The target is a putative beta-lactamase-inhibitor-like, PepSY-like domain-containing protein from Chryseobacterium, possibly a single domain of it.

Target sequence: MKNFKKITRAFTLVFLLTAGLVFAQDRAISQNQLPKTAKTFLVTYFKNISVSSAIEDREIYGVDEYKVYLSNGSKIEFDRNGNWKEVDGEHQKLPYGFIPVPIKNYVAKSFPNTHITKIEKERWSYKAKLSNGVDLEFDKNGNFKRIDD

Starting minibinder: MSIAERAEEFIPLLVEAKESIPFDGKDPAGKYRRLKASFKALLEERGLPPLSKDELNAVMARVMPIFAAFSKKGEEPSDEELEAELRKVLESA

The site spans a target helix (Y106, K109, S110), strands (V134, K145, R146, I147) and loops (F111, P112, N113, F144, D149). All structures and binding outcomes here come from computation, not measurement. Each candidate alters the working design, meaning the best so far, and is compared with it. Changed residues are always the binder's.

## Candidate 1

P28, in helix 2, rests against target F111 and P112, while loop residue E76 has no lasting target contact. How does P28S/E76P fare?

Result: Computed binding goes down sharply, and no reliable pose emerges. Removing one proline and adding another may disturb the backbone, but neither change is tested alone.

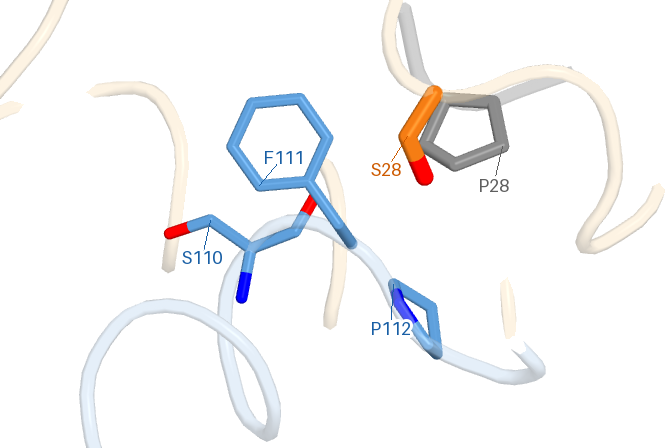
P28S overlaid on the working design's pose near target S110, F111 and P112, with the old side chain gray, the new one orange and target residues blue. Here and below, any dashes link polar atoms that lie close in one sampled model; only those that persist from model to model count as bonds in the text.

## Candidate 2

Y32, in helix 2, lies against target F144 and I147, and N57, in helix 3, against R146. What does Y32F/N57F do?

Result: It ranks far lower, with its placement uncertain. The lost tyrosine hydroxyl or the added bulk beside R146 could be responsible.

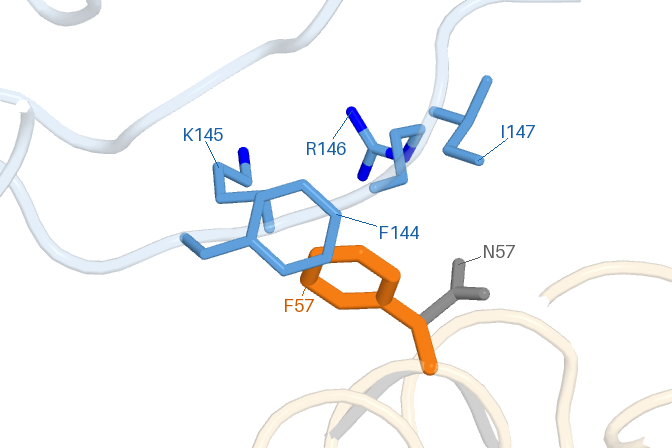
N57F overlaid on the working design's pose, with target F144, K145, R146 and I147.

## Candidate 3

R33, in helix 2, forms a salt bridge with target D149; M60, in helix 3, just grazes Y106. What follows from R33S/M60H?

Result: The calculation strongly disfavors it and finds no convincing complex. Serine may cover too little target surface, though histidine could also contribute.

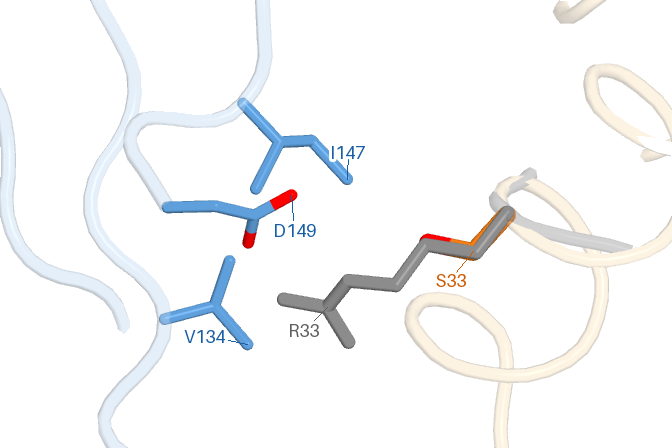
R33S overlaid on the working design's pose, with target V134, I147 and D149.

## Candidate 4

Y32 contacts target F144 and I147, and M64, in helix 3, contacts S110. How does Y32L/M64H compare?

Result: Computed binding falls steeply, leaving no trustworthy pose. Leucine lacks tyrosine's broad ring and histidine is more polar than methionine, so either might weaken packing.

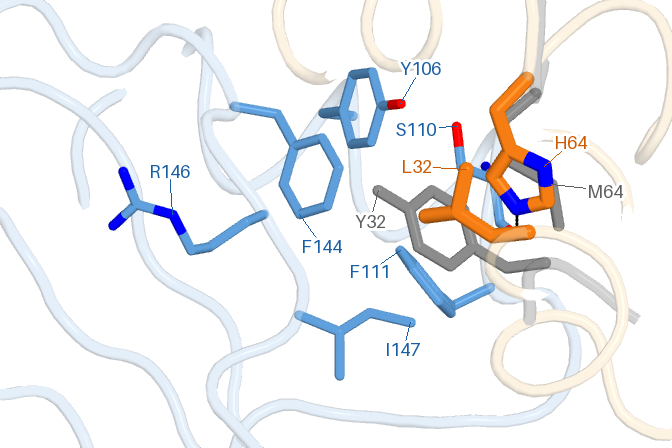
Y32L and M64H with target Y106, S110, F111, F144, R146 and I147.

## Candidate 5

R33 pairs with target D149, and N57 touches R146. Where does R33K/N57R rank?

Result: Far lower, without a dependable pose. Lysine keeps the charge but not arginine's flat end, and the new arginine might repel target R146.

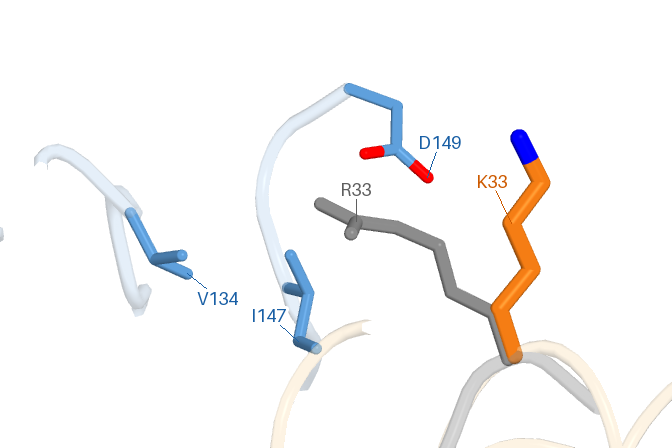
R33K overlaid on the working design's pose, with target V134, I147 and D149.

## Candidate 6

F10, in helix 1, makes no consistent target contact, and K72, in helix 3, only brushes target P112. What is the effect of F10L/K72Q?

Result: Computed binding goes up, and this becomes the working design. Q72 settles against target P112 and hydrogen-bonds to N113, although binder D54 loses its salt bridge to R146. A neutral amide plausibly suits this loop, since it can both donate and accept hydrogen bonds. L10 stays off the interface, but an indirect contribution remains possible.

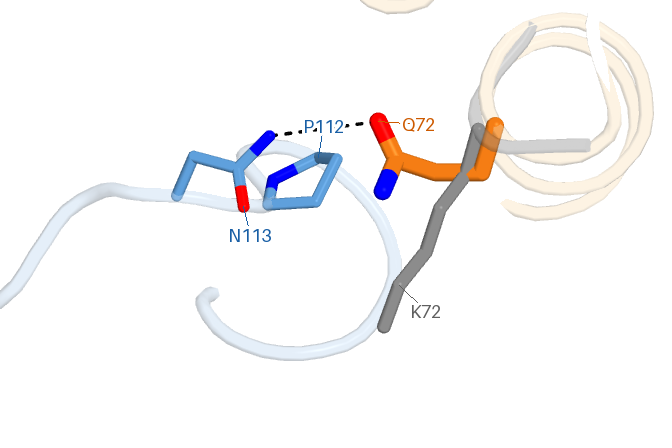
K72Q with target P112 and N113.

## Candidate 7

P28 sits against target F111 and P112, and R33 bridges to D149. How does P28N/R33F do?

Result: It ranks about level and is not kept. N28 hydrogen-bonds to the target's S110 backbone and touches F111, while F33 lies against I147 and D149. Binder M64 loses contact with S110. The new interactions may offset the lost ones, so the salt bridge appears replaceable in this combination.

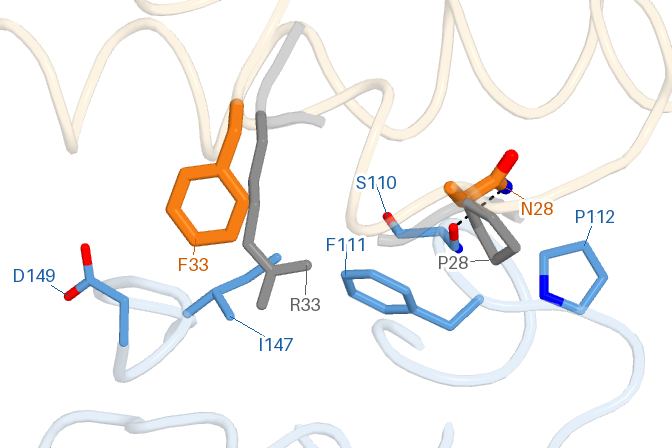
P28N and R33F with target S110, F111, P112, I147 and D149.

## Candidate 8

Y32 meets target F144 and I147. A61, in helix 3, also touches F144, and its backbone hydrogen-bonds to Y106. What happens with Y32F/A61F?

Result: The candidate is heavily disfavored, and its pose is unresolved. A ring may not fit where alanine approaches so closely, though Y32F is also a suspect, having appeared in candidate 2.

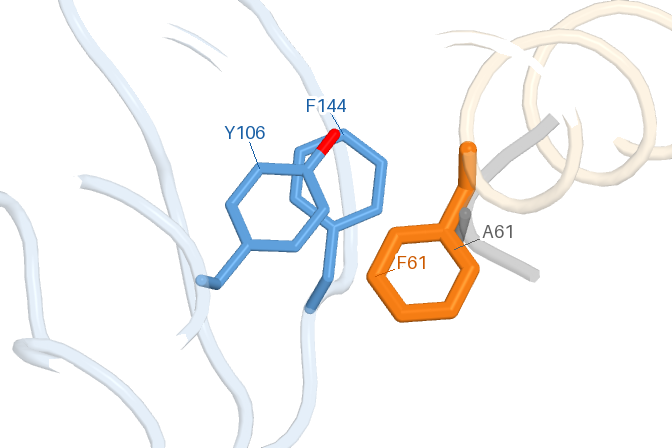
A61F with target Y106 and F144.

## Candidate 9

Y32 leans on target F144 and I147, while D54, in helix 3, now only skims R146. How is Y32Q/D54S judged?

Result: It ranks much lower and cannot be placed reliably. Glutamine is probably a poor partner for these hydrophobic residues, and serine also removes a negative charge near R146.

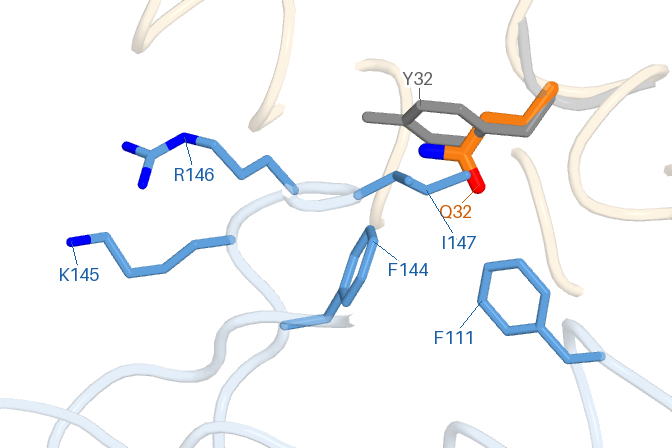
Y32Q overlaid on the working design's pose, with target F111, F144, K145, R146 and I147.

## Candidate 10

P28 touches target F111 and P112, and M64 touches S110. What comes of P28S/M64F?

Result: The calculation favors it, and both changes join the working design. S28 hydrogen-bonds to the target's S110 backbone and retains contact with F111. F64 reaches both S110 and F111, so a polar bond and aromatic packing may reinforce each other. P28S also appeared in candidate 1, suggesting that its effect depends on the accompanying changes or that E76P caused that drop.

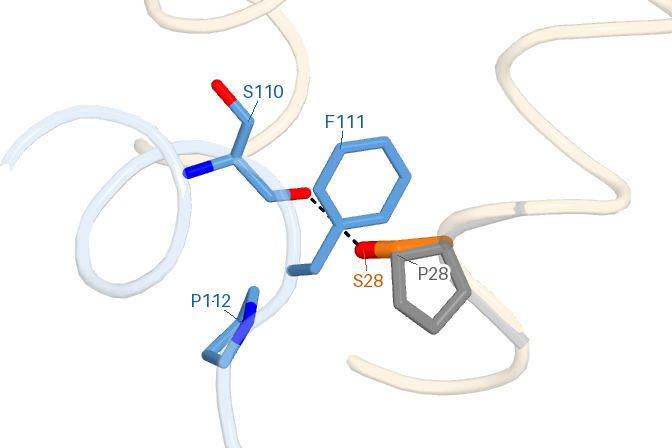
P28S with target S110, F111 and P112.

## Candidate 11

A29, in helix 2, contacts target V134, and A61 sits by Y106 and F144. How does A29S/A61M perform?

Result: Computed binding goes far down, with no settled pose. Serine puts a hydroxyl beside a hydrophobic valine, and methionine may crowd the close approach at 61.

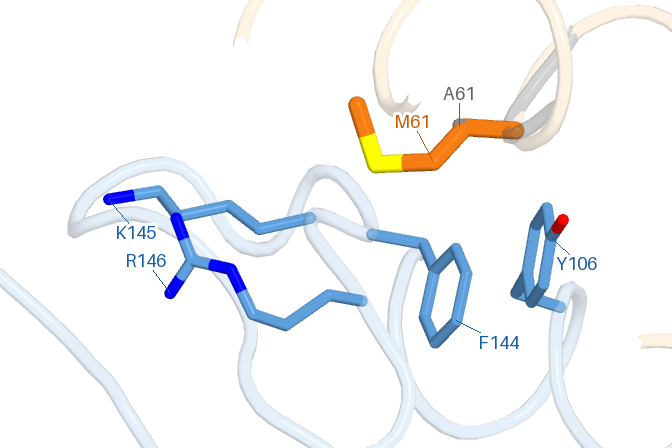
A61M overlaid on the working design's pose, with target Y106, F144, K145 and R146.

## Candidate 12

Y32 rests on target F144 and I147, and A68, in helix 3, on S110. What does Y32Q/A68L bring?

Result: A much lower rank and an uncertain complex. Losing the aromatic ring may again be costly, or leucine may push the two helices apart at S110.

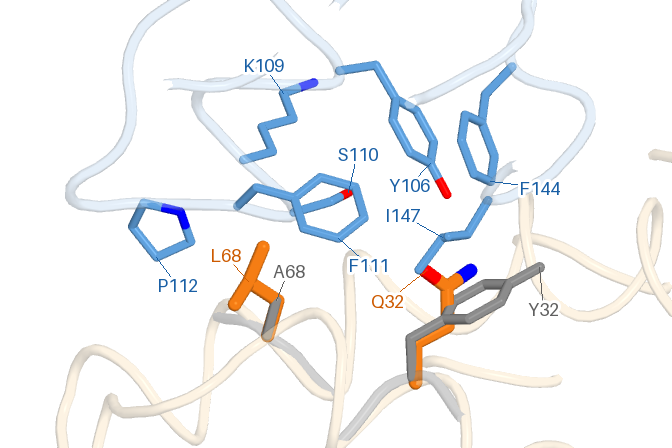
Y32Q and A68L overlaid on the working design's pose, with target Y106, K109, S110, F111, P112, F144 and I147.

## Candidate 13

S28 bonds to the target's S110 backbone and touches F111; P65, in helix 3, lies against Y106. How does S28Y/P65N rank?

Result: The calculation puts it far lower and yields no credible pose. Tyrosine may be too large for a spot that has held proline, serine and asparagine, and N65 gives up proline's ring against Y106.

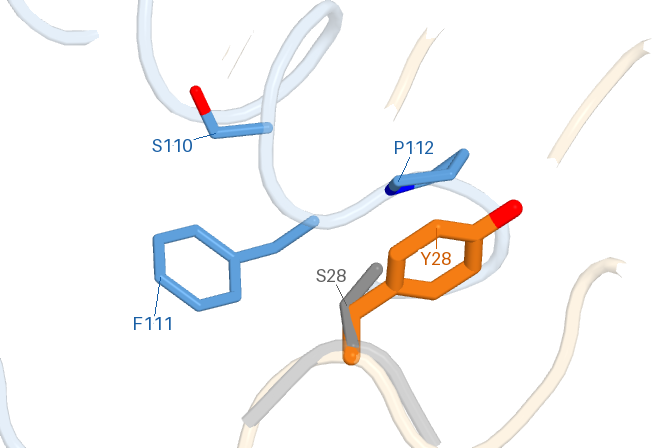
S28Y overlaid on the working design's pose, with target S110, F111 and P112.

## Candidate 14

A61 adjoins target Y106 and F144, while F64 covers S110 and F111. What is the outcome of A61N/F64W?

Result: It is strongly disfavored, with no clear binding position. Both side chains grow, so crowding at either is plausible.

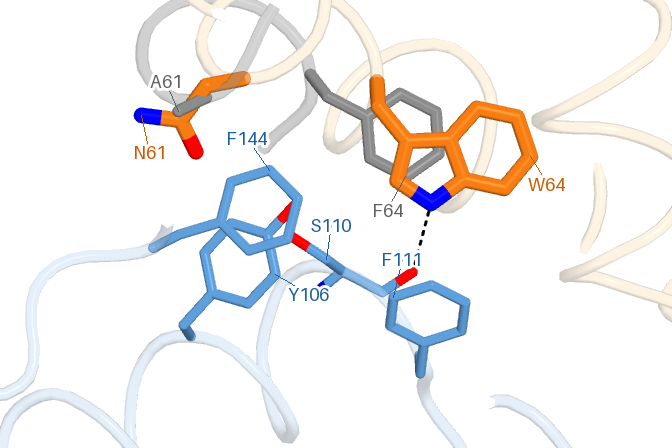
F64W and A61N with target Y106, S110, F111 and F144.

## Candidate 15

R33 is paired with target D149, and F64 lies against S110 and F111. How does R33N/F64H turn out?

Result: Computed binding goes down substantially, and the pose is undetermined. Asparagine may offer neither arginine's charge pairing nor phenylalanine's packing at 33, and histidine may again be too polar at 64.

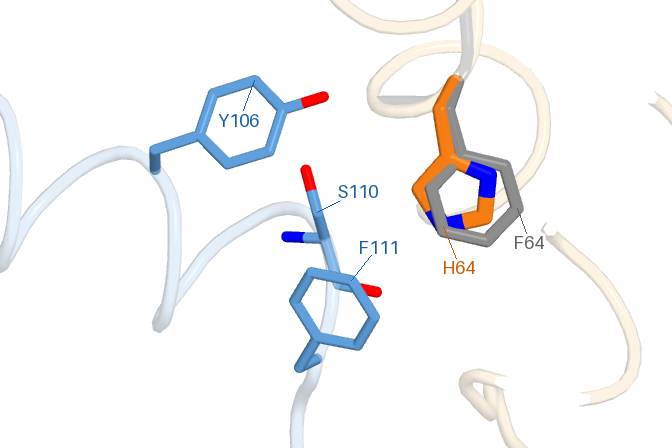
F64H overlaid on the working design's pose, with target Y106, S110 and F111.

## What the target wants

The best design is candidate 10, carrying F10L/P28S/M64F/K72Q. It ranks far above the start, and its interface is predicted with confidence. In that model, binder D54 again bridges to target R146, while Q72 touches P112 without the bond to N113.

Final sequence: MSIAERAEELIPLLVEAKESIPFDGKDSAGKYRRLKASFKALLEERGLPPLSKDELNAVMARVFPIFAAFSQKGEEPSDEELEAELRKVLESA

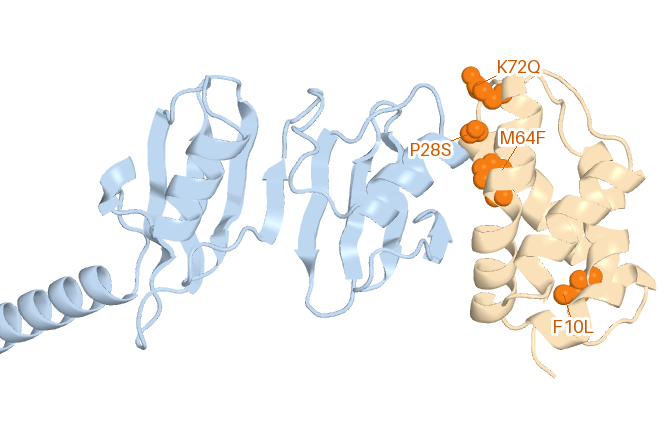
The whole final complex, with the target pale blue, the binder pale orange and side chains differing from the start as orange spheres.

Binder helices 2 and 3 carry the interface. Because changes came in pairs, the preferences at individual positions are inferences.

On helix 2, the predictions favor a small hydrogen-bonding residue at 28 for the target's S110 backbone, alanine at 29 against V134, and tyrosine at 32 against F144 and I147. Arginine at 33 complements D149, though phenylalanine is tolerated alongside N28.

On helix 3, they favor phenylalanine at 64 against target S110 and F111, and glutamine at 72 by P112. They retain aspartate at 54 near R146 and compact residues at the close contacts: A61 by Y106 and F144, P65 by Y106, and A68 by S110.

The predictions argue most consistently against replacing Y32 or enlarging A61, as every such candidate ranks far lower. They also caution against tyrosine at 28, serine, lysine or asparagine at 33, phenylalanine or arginine at 57, and histidine or tryptophan at 64.